Q: A phenylalanine sits on a strand of this glyoxalase from Bacillaceae, among other hydrophobic residues and not far from an aspartate. How does an 81-residue helical minibinder meet that surface?

The target sequence: MDWQRKISHLMGQPIGVSFTNGQGASGILCDANGGQLYLMEYMYHSQFALKHYDYQMIQDINGFPPCHQNHHNHHHQQPLY

The starting binder: SDEEIKIVARIIMRLAKRFGPRFARKVQRLARKIGRAKSPEERRKYIRKARKLLEEVKRDLPEQEFYIDALLSLLEQIKNQ

A: Binder helix 1 lies by the target's M11, C30, D31 and Y38, while helix 4 covers the target's I28, M40, L50 and that phenylalanine, F48. All structures and binding effects here are computed, not measured. Each variant is built on the best design so far, the reference, and compared with it.

Q: Binder Q77 hydrogen-bonds to the backbone of target L50. After Q77R, does binding go down?

A: No, it is predicted to stay level. Arginine makes the same backbone bond, which may be why. The start remains the reference.

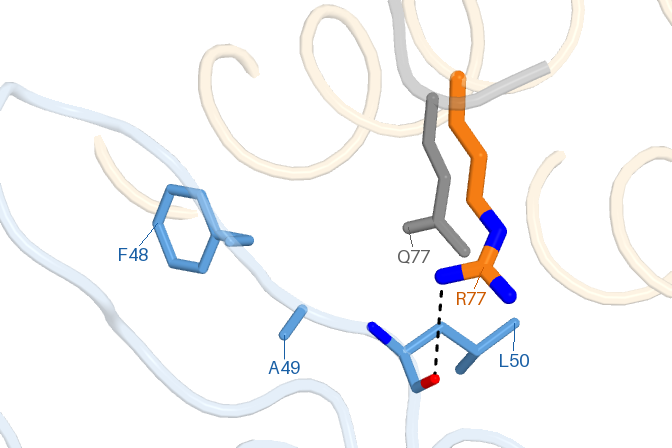
Q77R beside target F48, A49 and L50, with the old side chain gray, the new one orange and target residues blue. Dashes in these pictures mark polar contacts in a single prediction; the discussion ignores those that don't recur across predictions.

Q: Binder M13 has no lasting contact, while F66 rests against target P14, I28, F48, P79 and L80. Is M13E+F66P worth synthesizing for tighter binding?

A: No, it is predicted to bind worse, and no reliable placement emerges. Proline removes the aromatic ring and may distort helix 4, though M13E could contribute.

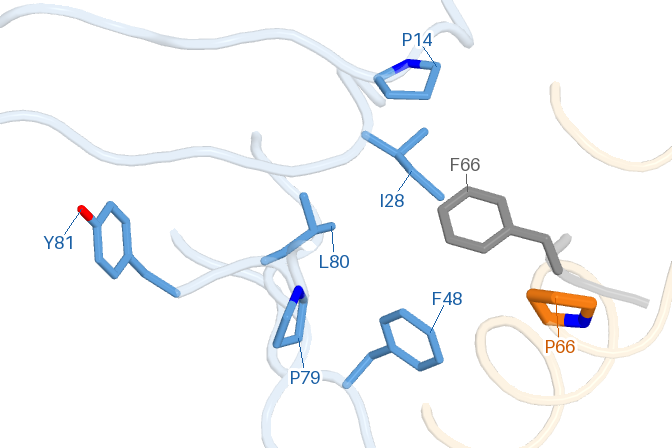
F66P with target P14, I28, F48, P79, L80 and Y81.

Q: Binder I7 leans on target Y38. Does I7Q strengthen or weaken binding?

A: Neither; predicted binding stays about the same. Glutamine still reaches Y38, so that contact seems not to need a hydrophobic residue. Elsewhere, binder L15 meets target G12, and binder Q77 loses its backbone bond.

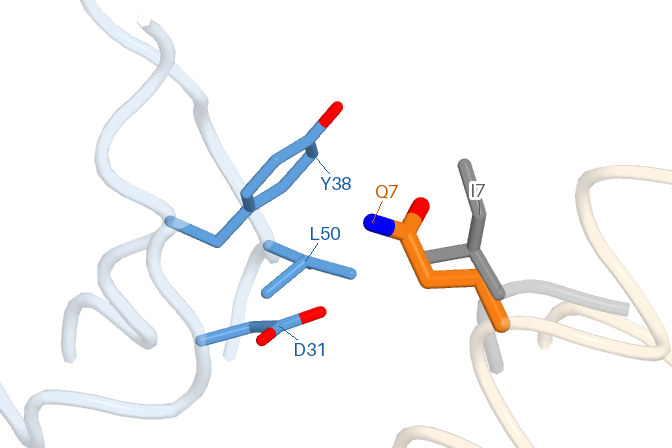
I7Q near target D31, Y38 and L50.

Q: Binder R44, in helix 3, has no regular partner on the target. Does R44K lower binding?

A: No, the prediction holds level. Lysine keeps the charge and is likewise out of contact.

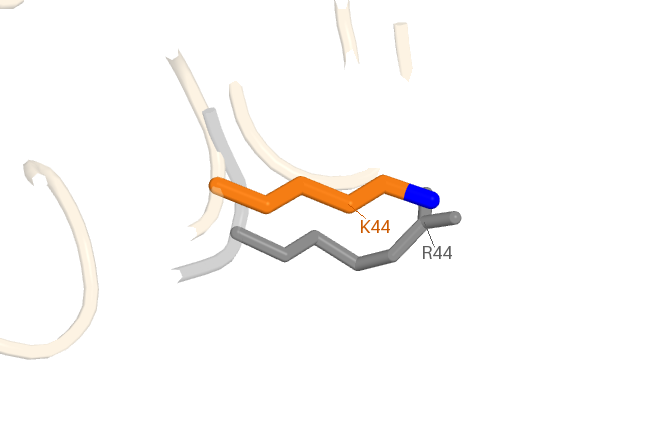
R44K, with no target residue close enough to draw.

Q: Binder R14 touches target M11, hydrogen-bonds to the C30 backbone and forms a salt bridge with D31. Binder S73 lies against target F48 and bonds to its backbone. Is R14K+S73A worth making?

A: No, weaker binding is expected, and the model cannot place it with confidence. Lysine lacks arginine's broad hydrogen-bonding head and alanine has no hydroxyl, so either loss could be responsible.

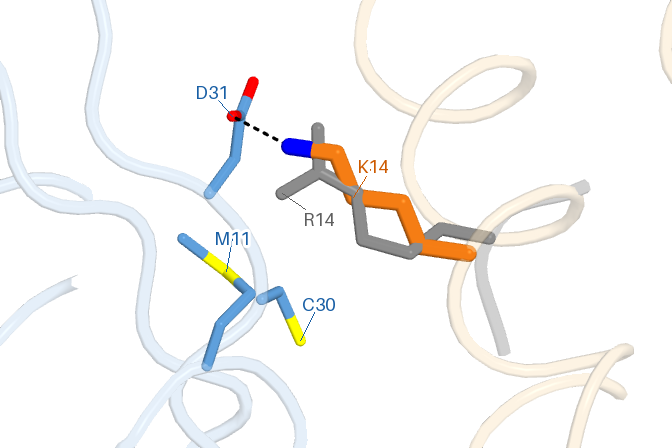
R14K with target M11, C30 and D31.

Q: Binder D69 grazes target S46 and F48, and Q77 has its bond to the target's L50 backbone. Which way does D69E+Q77E move binding?

A: Neither way, by prediction. E69 only brushes F48, and E77 only brushes L50. The lost backbone bond appears to matter little.

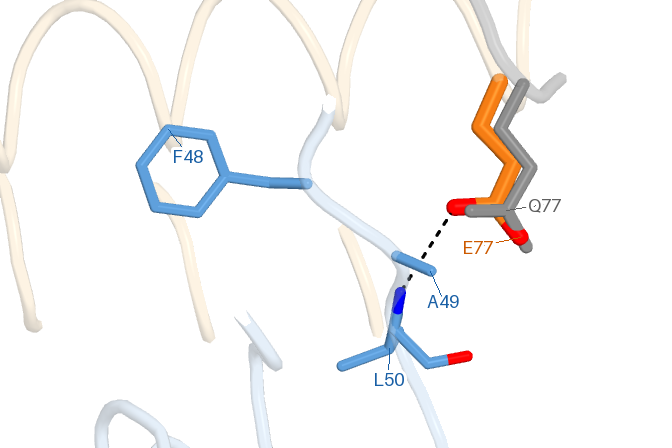
Q77E beside target F48, A49 and L50.

Q: Binder F66 covers the hydrophobic patch around target I28, and A70 sits against target F48. Does binding drop with F66V+A70L?

A: Yes, it is predicted to drop, with no dependable binding arrangement. Valine is short and less suited to helices, and leucine may crowd F48 where alanine fits. The two effects cannot be separated.

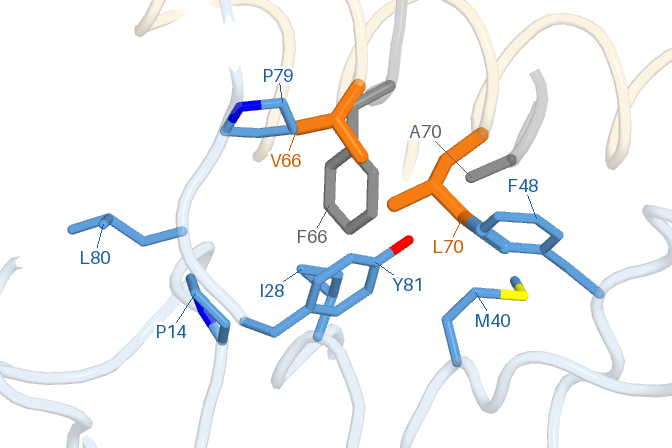
F66V+A70L among target P14, I28, M40, F48, P79, L80 and Y81.

Q: Binder R18 just skims target G12 and Q13. Is R18M worth synthesizing?

A: Probably not; predicted binding looks unchanged. Methionine makes no persistent contact, suggesting that arginine's light touch adds little.

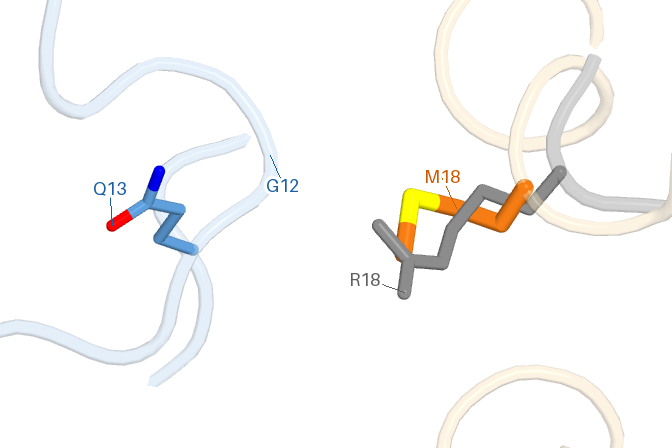
R18M near target G12 and Q13.

Q: Binder R10 forms a salt bridge with target D31, and F66 lies on the hydrophobic patch. Does R10N+F66S strengthen or weaken binding?

A: It is predicted to weaken it, and the placement becomes uncertain. Asparagine cannot make a salt bridge, and small, polar serine would cover the patch poorly. Either could explain it.

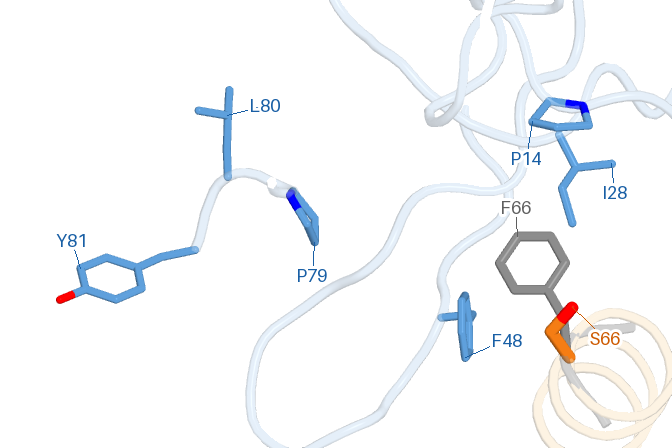
F66S with target P14, I28, F48, P79, L80 and Y81.

Q: Take binder I7, against target Y38, together with F66 on its patch. After I7Q+F66L, does binding go down?

A: No, the prediction goes up instead, and this becomes the reference. Q7 keeps Y38 and adds a hydrogen bond to target D31. L66 holds target I28 and F48 but gives up P14, P79 and L80. Since I7Q alone is neutral, the gain probably needs leucine, a good helix former, either by itself or together with Q7.

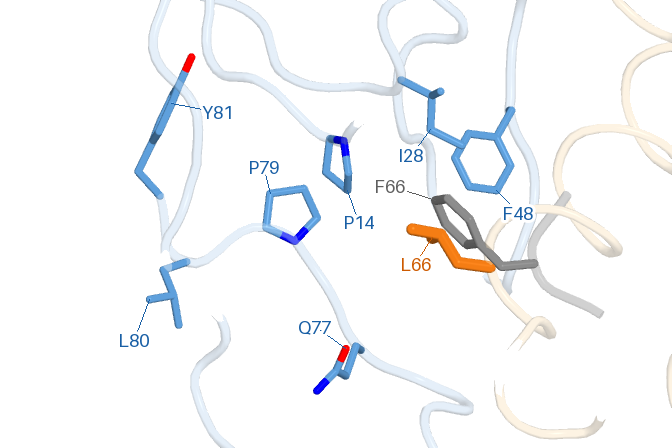
F66L with target P14, I28, F48, Q77, P79, L80 and Y81.

Q: Binder R18 now only brushes target G12, and E63, in a loop, has no stable contact. Is R18I+E63S worth making?

A: No, it is expected to bind worse, and no trustworthy complex emerges. The contacts do not explain this.

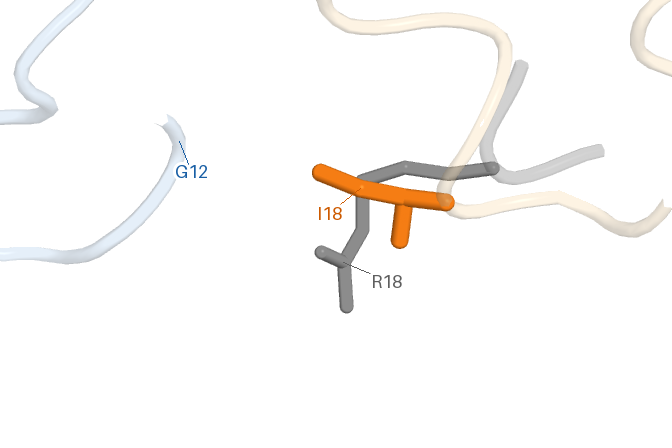
R18I near target G12.

Q: Binder Q7 engages target D31 and Y38, and L66 engages target I28 and F48. Does Q7I+L66P strengthen or weaken binding?

A: The prediction is weaker, without a settled position on the target. Isoleucine at 7 is tolerated in the starting design, so proline disturbing helix 4 is the likelier cause.

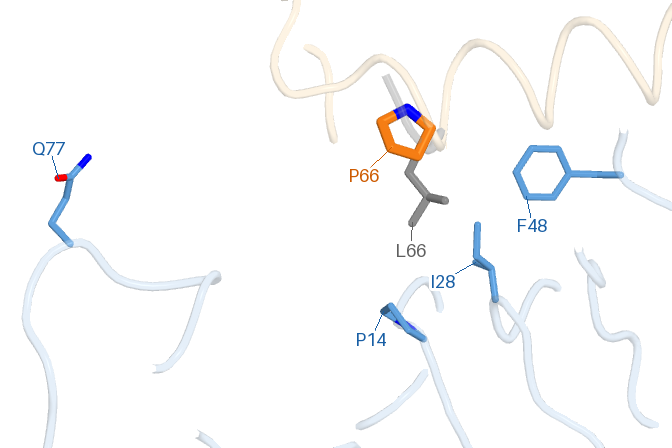
L66P with target P14, I28, F48 and Q77.

Q: Binder L72, on helix 4, has no sustained contact with the target. Does L72F reduce binding?

A: No, predicted binding rises, and this is the new reference. F72 also stays off the target, and binder Q77 loses its bond to the target's L50 backbone. The contacts give no reason for the gain; better packing within the binder is one possibility.

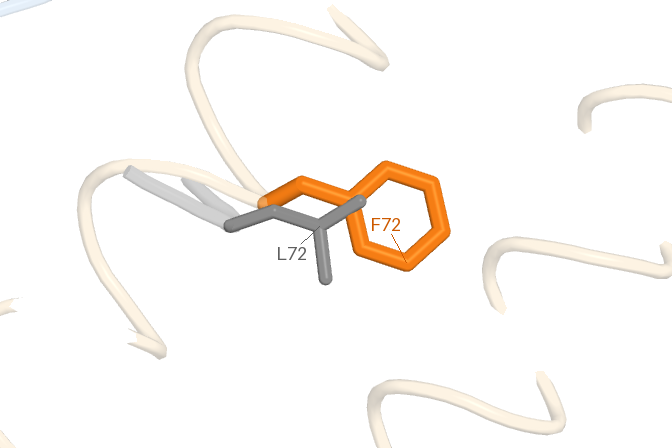
L72F, with no target residue near enough to draw.

Q: Neither binder F23, in helix 2, nor Q64, in a loop, steadily touches the target. Is F23Y+Q64E worth synthesizing?

A: Probably not; computed binding is about the same. Neither new residue makes a lasting contact, and the reference stands.

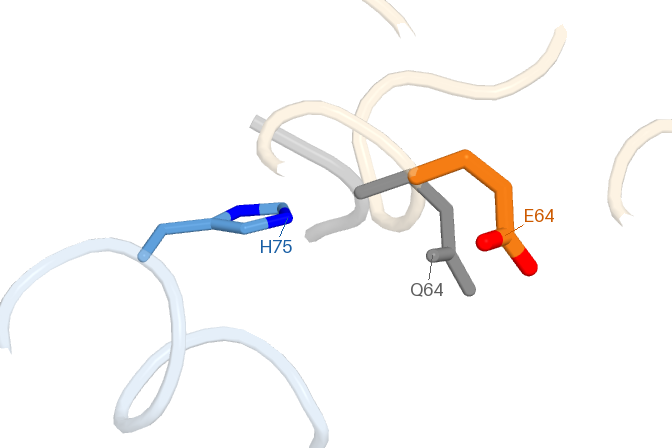
Q64E near target H75.

Q: What about that same non-contacting binder Q64 alone? Does Q64E strengthen or weaken binding?

A: It is predicted to weaken it greatly. E64 still has no steady partner, but the binder shifts: its R10 and I11 pick up target D31, and its L66 picks up target P14. Added contacts need not mean a better fit. The comparison also suggests that F23Y offsets Q64E, by an unclear route.

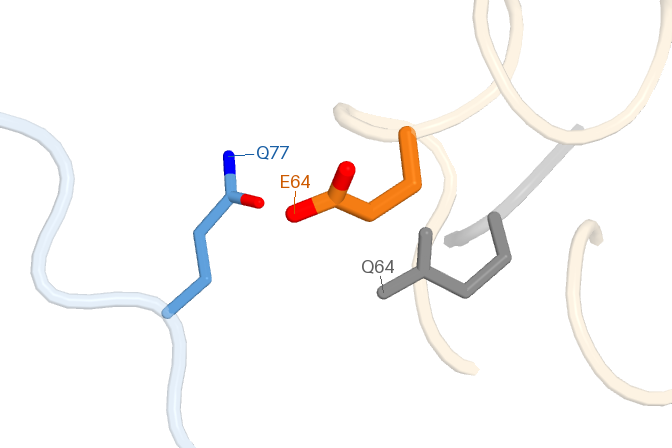
Q64E near target Q77.

Q: Binder Q7 and R14 both make polar contacts with target D31. Q7 also touches target Y38, and R14 target M11 and the C30 backbone. Does Q7F+R14H lower binding?

A: Yes, predicted binding falls. F7 lies against target Y38 and L50, H14 keeps only M11, and binder L66 gains target P14. Losing the bonds to D31 and C30 plausibly outweighs the extra packing, though neither change is isolated.

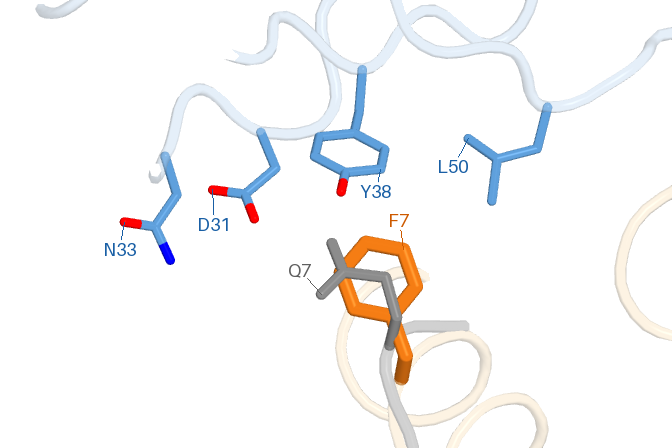
Q7F with target D31, N33, Y38 and L50.

Q: Binder F23 is out of contact, and Q77 now only grazes target L50. Is F23Y+Q77R worth making?

A: Yes, likely worth it: the predicted gain is large, and it becomes the reference. R77 lies against L50, perhaps using its long aliphatic stem, while Y23 stays off the target. Binder I11 adds target D31, and binder D69 settles against target F48. Q77R is neutral in the starting design and F23Y never appears alone, so neither gets sole credit.

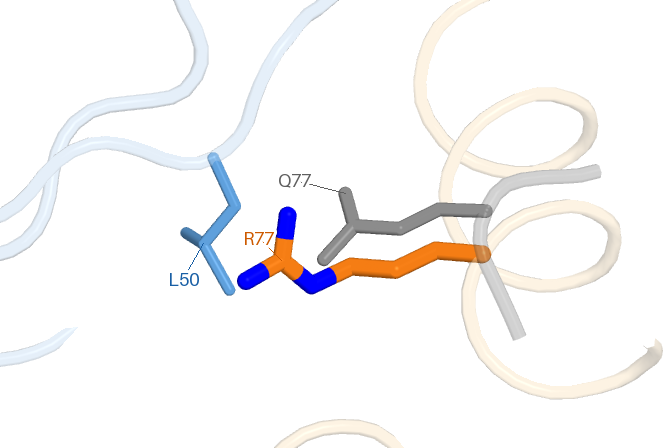
Q77R beside target L50.

Q: Binder R14 still contacts target M11, the C30 backbone and D31. Does R14Y strengthen or weaken binding?

A: It is predicted to weaken it sharply. Tyrosine rests on target M11 and G12 but loses both the backbone bond and the salt bridge. Binder R77 gains a bond to the target's L50 backbone, which does not compensate. This single change suggests that arginine's polar contacts are central.

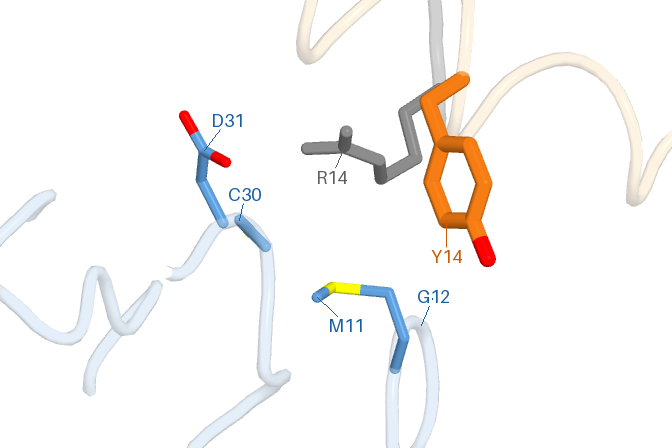
R14Y with target M11, G12, C30 and D31.

Q: Binder Y67 hydrogen-bonds to the backbone of target G12 and lies against target I28. After Y67S, does binding go down?

A: Yes, steeply in the prediction, and the model finds no convincing placement. Serine has a hydroxyl too, but is probably too short to reach G12 or cover I28.

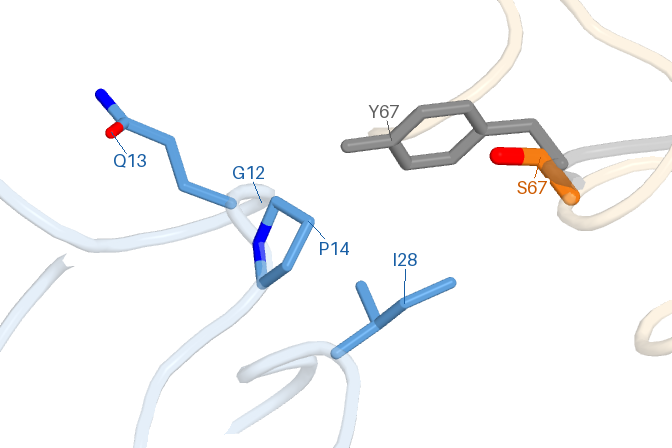
Y67S laid onto the earlier design's pose, with target G12, Q13, P14 and I28.

Q: Which design comes out best overall?

A: The one carrying I7Q+F23Y+F66L+L72F+Q77R. It is predicted to bind far better than the start, with a confidently modelled interface.

Its sequence: SDEEIKQVARIIMRLAKRFGPRYARKVQRLARKIGRAKSPEERRKYIRKARKLLEEVKRDLPEQELYIDALFSLLERIKNQ

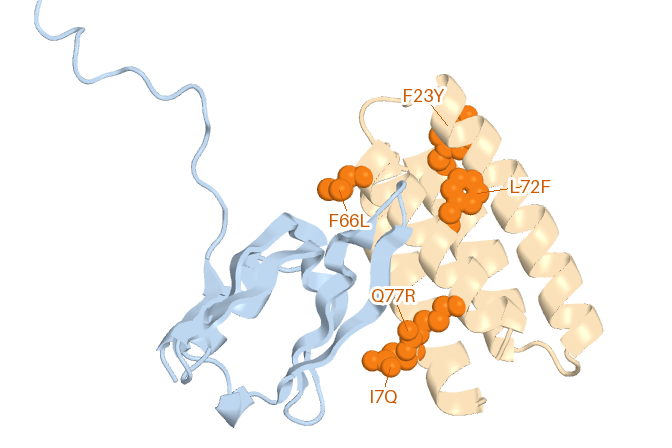
The final complex, with the target pale blue, the binder pale orange and the side chains that differ from the start as orange spheres.

Q: What does this target want from a binder?

A: The predictions most clearly favor arginine at binder 14, pairing with target D31 and the C30 backbone, and tyrosine at 67, spanning target G12 and I28. Glutamine at 7 can add a bond to D31.

Around these, they favor hydrophobic cover: binder I11 and L15 by target C30, L66 on target I28 and F48, and L74 on target M40 and L50. The best design keeps the small A70 and S73 against F48, with D69 bonding to target S46 and R77 along target L50, although position 77 tolerates varied polar residues. Its Y23 and F72 show that positions outside the interface deserve attention too.

The predictions argue against replacing R14, shortening Y67, or introducing Q64E without F23Y. Proline, serine and valine at 66 also look risky, though each appears only alongside another change.